Interviewer: The target is a Treponema glyoxylase of beta-lactamase superfamily II.

Its sequence: MKNILTGPFQVNTWIIPLAENKVLVVDPAACSYIRDTLKIVSYLTEASLEPAGFLLTHGHFDHITGTAVVKERWQNVKLVCHEDDCFMIGKNAASAQAAELSMMGLSGLGAALEGLPDADVCVKGGETLDSVLGGNMFSAAVNKALSQWKIIHTPGHSPGSVCYYNAAEKLLVSGDTVFYHSYGRTDLPGGSDAQIVKSLSMLAKTLPPDTLVYPGHDYFGFALGDNF

The starting nanobody: QVQLVESGGGLVQAGGSLRLSCGASGTTFGIKKMGWYRQASGKQRELVASITKEGIINYADSVKGRFTISRDNAKNTVYLQMNSLKPEDTAVYYCKAEQNLGYRVPIYWGQGTQVTVSS

All structures and binding effects here are predicted by computation, not measured in a laboratory.

With residues numbered sequentially along each chain, the first step is p.Lys33Arg in the binder's CDR1. What happens?

Designer: It is predicted to boost binding. Lys33 has no steady contact with the target, whereas Arg33 hydrogen-bonds to target Tyr183 and forms a salt bridge with target Asp193. Arginine's longer reach and broad charged tip may make this possible, though the contacts alone don't establish why it wins. The edit enters the running best.

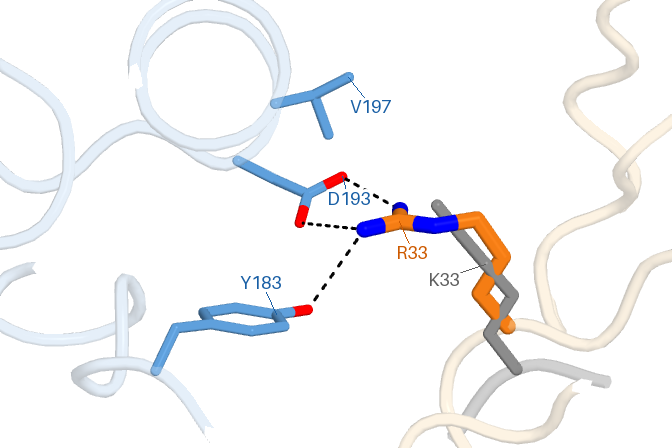
The p.Lys33Arg edit with target Tyr183, Asp193 and Val197, showing the old side chain in gray, the new one in orange and target residues in blue. Each close-up shows one of several predicted models, with close polar atoms joined by dashes; the description keeps to bonds found in a majority of the models.

Interviewer: What about p.Lys32Trp in CDR1 with p.Gly102Trp in CDR3?

Designer: The pair ranks far lower and is dropped. In the running best, binder Lys32 hydrogen-bonds to target Thr186 and pairs with target Asp193, while binder Gly102 grazes target Arg185. The variant cannot be placed reliably on the target. Lost charge or added bulk could be responsible, and neither edit can be singled out.

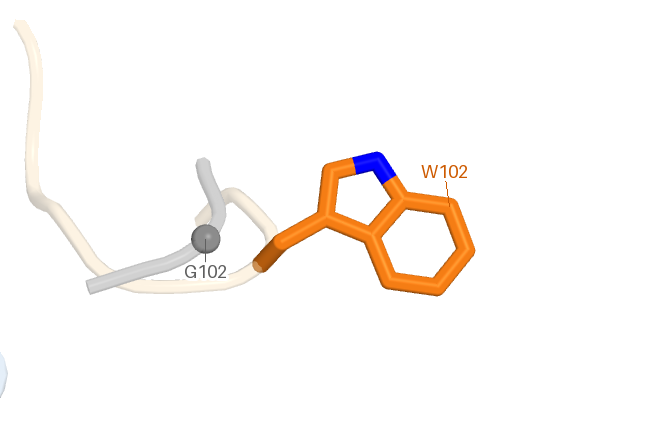
The p.Gly102Trp edit, with the variant laid onto the earlier design's pose and no target residue near enough to draw.

Interviewer: And p.Lys32Asp alone?

Designer: That is predicted to be severely damaging, so Lys32 stays. No dependable binding arrangement emerges. Aspartate is short and negative, so it probably forfeits the hydrogen bond to target Thr186 and turns attraction to target Asp193 into repulsion.

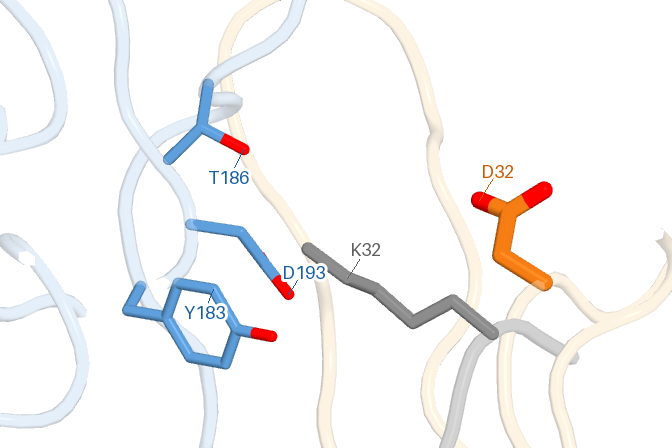
The p.Lys32Asp edit with target Tyr183, Thr186 and Asp193.

Interviewer: How does p.Pro106Asn in CDR3 fare?

Designer: The variant is predicted to bind more weakly and is set aside. Proline rests against target Ser182, which asparagine only brushes. Next door, binder Ile107 loses its backbone hydrogen bond to target His181 and its packing against target Ser182 and Phe228. Binder Asn100 gains contacts with target Arg185 and Asp187, apparently too little to compensate.

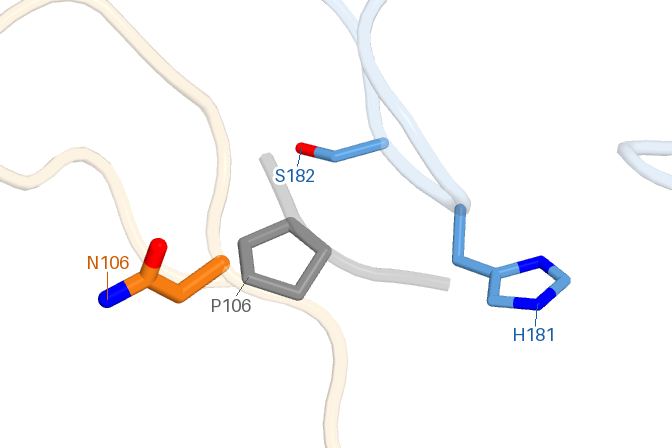
The p.Pro106Asn edit with target His181 and Ser182.

Interviewer: What does p.Pro106Gly do at the same position?

Designer: It also ranks lower than the running best. Glycine scarcely meets target Ser182, and the same losses at binder Ile107 and gains at binder Asn100 appear. Since such different replacements behave alike, I infer that proline's ring holds the backbone in a shape that presents its neighbour to the target. Pro106 remains.

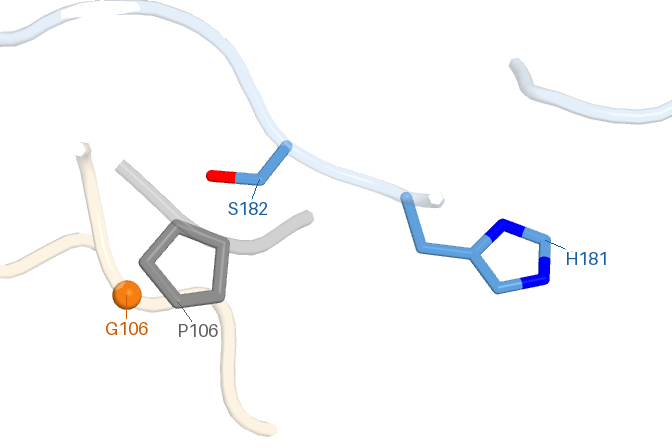
The p.Pro106Gly edit with target His181 and Ser182.

Interviewer: The next step combines p.Gly30Asn in CDR1 with p.Asn100Leu and p.Arg104Lys in CDR3. What is the result?

Designer: Together they are predicted to be advantageous, and all three carry forward. Binder position 30 has no lasting target contact before or after. Leu100 lies against target Arg185, where Asn100 had no steady partner, and the backbone of binder Gly102 gains a hydrogen bond to that arginine. Lys104 keeps the salt bridge to target Asp218 and the packing against target Phe179, though its packing against Asp218 lapses here. Leucine suits the hydrocarbon stretch of an arginine side chain, which may explain the gain, but no edit is isolated.

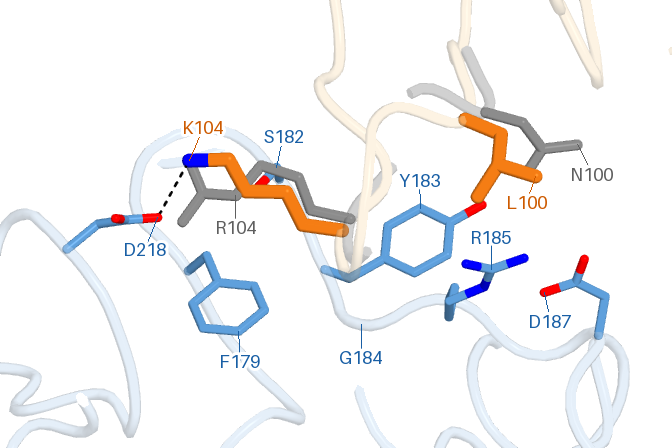
The p.Arg104Lys and p.Asn100Leu edits with target residues including Phe179, Arg185, Asp187 and Asp218.

Interviewer: What follows from p.Gly102Asn with p.Tyr103Ala, both in CDR3?

Designer: They are predicted to diminish binding sharply, and neither is kept. Binder Tyr103 sits against target Phe179 and His217, hydrogen-bonds to target Asp218 and pairs backbone to backbone with target Arg185. Alanine retains only a glancing contact with Arg185. Binder position 102 loses its hydrogen bond to that arginine too, and binder Leu100 comes away from it. Removing the ring and losing glycine's flexibility could each unsettle the loop.

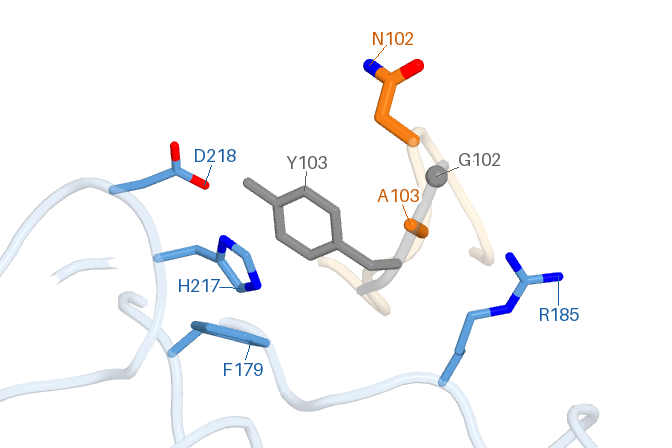
The p.Tyr103Ala and p.Gly102Asn edits with target Phe179, Arg185, His217 and Asp218.

Interviewer: And p.Ile56Ser in CDR2?

Designer: It is predicted to be neutral. Neither side chain engages the target steadily, which is probably why trading a hydrophobic group for a small polar one matters little. The running best keeps Ile56.

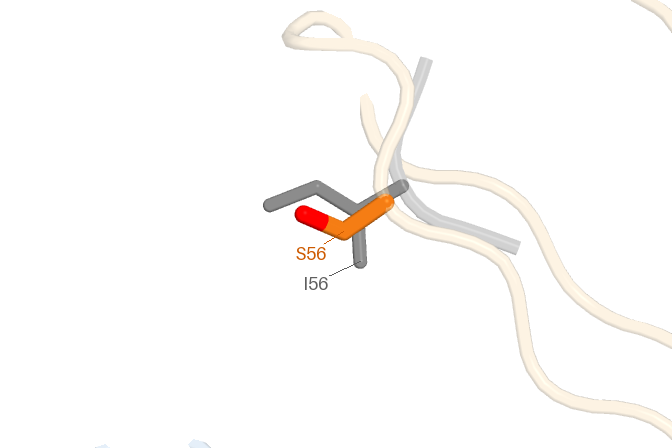
The p.Ile56Ser edit, with no target residue close enough to show.

Interviewer: How about p.Arg33Phe in CDR1 with p.Glu98Gln in CDR3?

Designer: This step is predicted to be highly deleterious and is discarded. Binder Arg33 and Glu98 both hydrogen-bond to target Tyr183, with Glu98 also packing against it and Arg33 pairing with target Asp193. The variant has no trustworthy placement. Removing both charges may disrupt this polar network, but each edit's share is unknown.

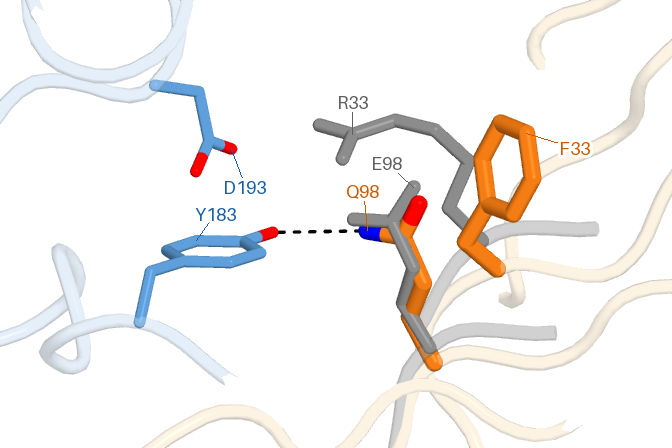
The p.Glu98Gln and p.Arg33Phe edits with target Tyr183 and Asp193.

Interviewer: What happens with p.Leu101Val and p.Tyr103Phe in CDR3?

Designer: That design is predicted to bind more tightly and becomes the running best. Binder position 101 makes no steady target contact either way. Phe103 preserves the packing against target Phe179 and His217 and the backbone bond to target Arg185, giving up the hydrogen bond to target Asp218. Tyrosine's hydroxyl therefore looks dispensable here, but the contacts don't explain the improvement or say which edit supplies it.

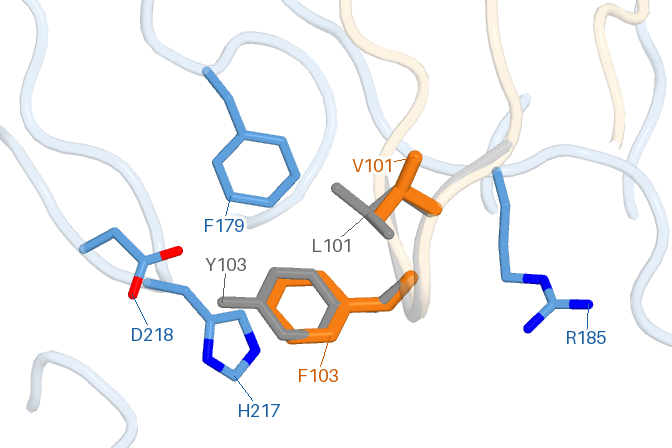
The p.Tyr103Phe and p.Leu101Val edits with target Phe179, Arg185, His217 and Asp218.

Interviewer: What does p.Arg33Gln do?

Designer: It is predicted to be tolerated, ranking about level with the running best, which retains Arg33. Glutamine gives up the hydrogen bond to target Tyr183 and the salt bridge to target Asp193, and binder Lys32 loses its bond to target Thr186. The contacts don't account for so little change. Arginine's interactions seem unnecessary in this design, so its earlier advantage over lysine may have another cause.

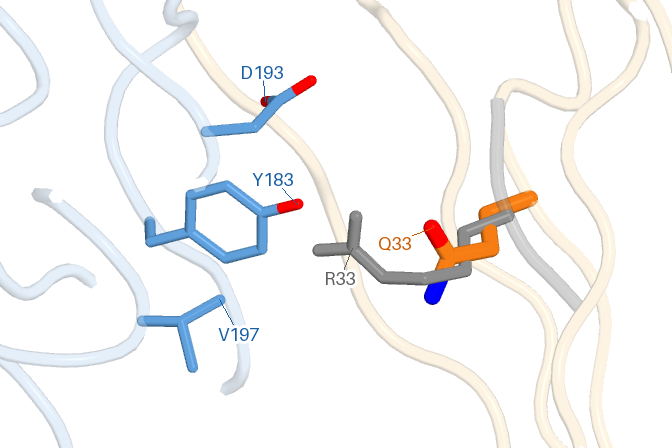
The p.Arg33Gln edit with target Tyr183, Asp193 and Val197.

Interviewer: And p.Lys32Pro together with p.Phe103Trp?

Designer: They rank far lower, so both are left behind. Pro32 loses lysine's links to target Thr186 and Asp193, and binder Arg33 no longer hydrogen-bonds to target Tyr183. Trp103 holds on to target Arg185 and His217 but leaves target Phe179. Proline may distort CDR1 as well as remove a charge, and the larger ring may fit poorly, but these effects cannot be separated.

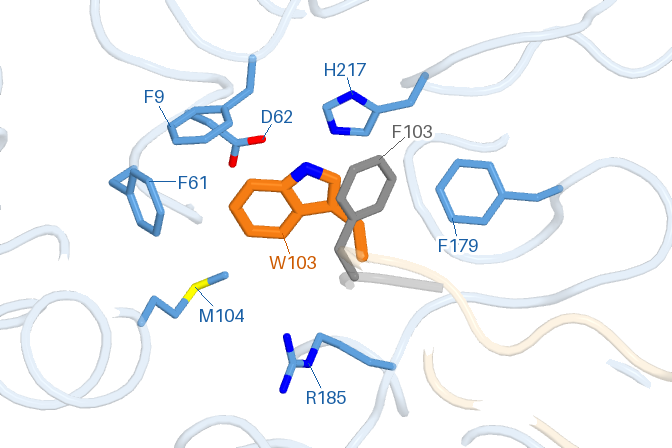
The p.Phe103Trp edit with target residues including Phe179, Arg185 and His217.

Interviewer: How do p.Glu98Tyr, p.Pro106Glu and p.Ile107Met fare together in CDR3?

Designer: Binding is predicted to be much weaker, and the running best stands. Tyr98 only skims target Tyr183, as Glu106 does target Ser182. Met107 still meets Tyr183 but lacks isoleucine's contacts with target His181, Ser182 and Phe228. Binder Arg33 also loses its bond to Tyr183, binder Phe103 trades target Phe179 for Phe9, and binder Leu100 gains contact with target Asp187. The losses at position 107 echo the earlier proline replacements, so methionine need not be their cause.

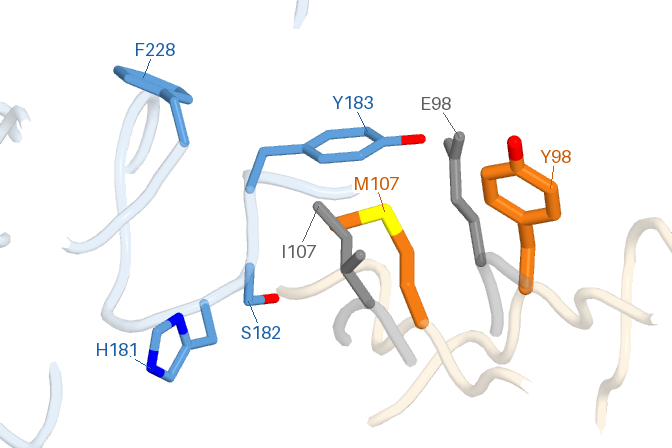
The p.Ile107Met and p.Glu98Tyr edits with target His181, Ser182, Tyr183 and Phe228.

Interviewer: What about p.Lys32Arg?

Designer: It is predicted to diminish binding, so lysine is retained. Despite keeping the charge, Arg32 loses the salt bridge to target Asp193 and only grazes target Thr186. Binder Phe103 also shifts from target Phe179 to target Phe9, Phe61 and Met104. Lysine's compact charged tip probably fits here better than arginine's wide, flat one.

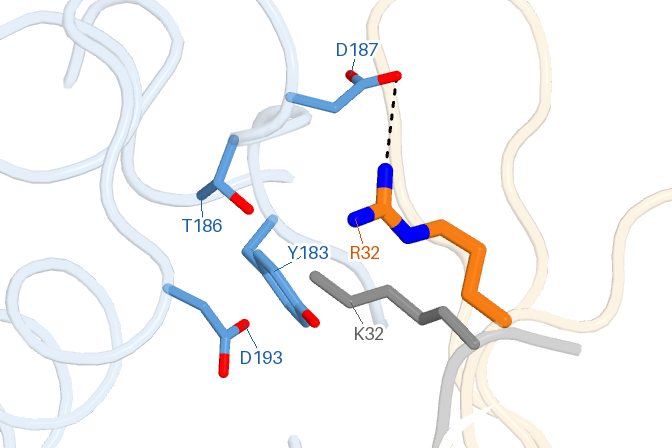
The p.Lys32Arg edit with target Tyr183, Thr186, Asp187 and Asp193.

Interviewer: And p.Lys32Tyr in CDR1 with p.Glu98Trp and p.Val105Phe in CDR3?

Designer: The combination is predicted to be very damaging and is not adopted. In the running best, binder Val105 pairs its backbone with target Tyr183 and nestles against that residue and target Arg185. Binder Glu98 also holds Tyr183, and binder Lys32 links to target Thr186 and Asp193. The variant yields no reliable complex. Three bulky rings may crowd this patch while removing useful charges, though none can be blamed individually.

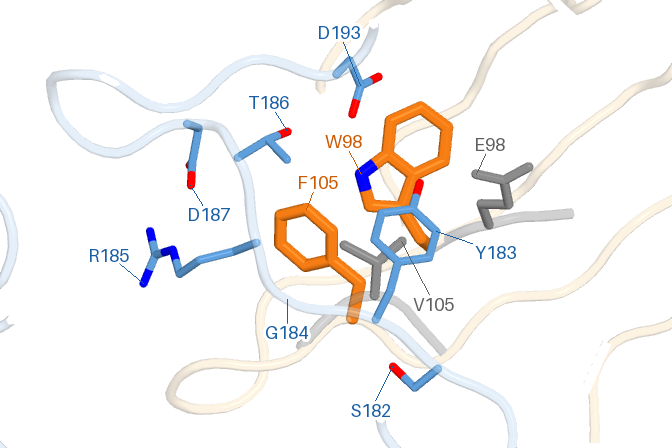
The p.Val105Phe and p.Glu98Trp edits with target residues including Tyr183, Arg185, Thr186 and Asp193.

Interviewer: Which design is best overall?

Designer: The one carrying p.Gly30Asn, p.Lys33Arg, p.Asn100Leu, p.Leu101Val, p.Tyr103Phe and p.Arg104Lys. It ranks far higher than the start, and its interface is predicted with confidence.

Its sequence: QVQLVESGGGLVQAGGSLRLSCGASGTTFNIKRMGWYRQASGKQRELVASITKEGIINYADSVKGRFTISRDNAKNTVYLQMNSLKPEDTAVYYCKAEQLVGFKVPIYWGQGTQVTVSS

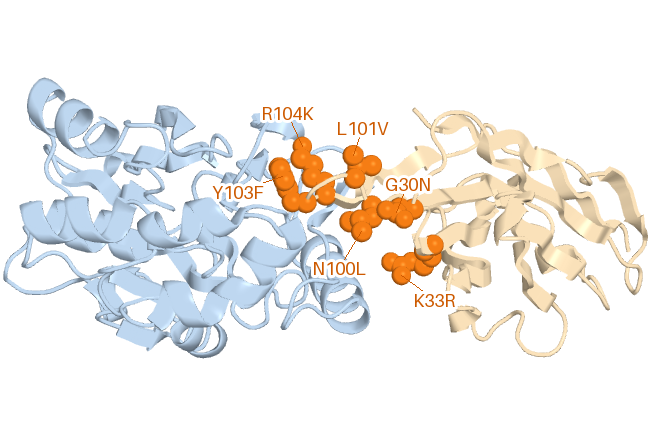
The whole final complex, with the target pale blue, the binder pale orange and side chains that differ from the start as orange spheres.

Interviewer: So what does this target want from a binder?

Designer: The predictions favor a CDR3 whose backbone hydrogen-bonds to target Arg185, Tyr183 and His181, through binder Phe103, Val105 and Ile107 respectively. They favor a phenyl ring at binder position 103 against target Phe179 and His217, and proline at 106, probably to position Ile107, which joins the binder's framework Trp109 against target Phe228.

In CDR1, they favor lysine specifically at position 32, facing target Thr186 and Asp193, while position 33 accepts arginine or glutamine. The best design also places binder Glu98 against target Tyr183, binder Leu100 and Gly102 beside target Arg185, and a positive side chain at 104 near target Asp218. Evidence for these, and for positions 103, 105 and 107, comes only from combined edits.

The predictions argue against replacing binder Lys32, even with arginine, or giving up Pro106. With less certainty about individual causes, they also disfavor removing the ring at 103, replacing Glu98 or Gly102, and crowding the interface with larger aromatic side chains.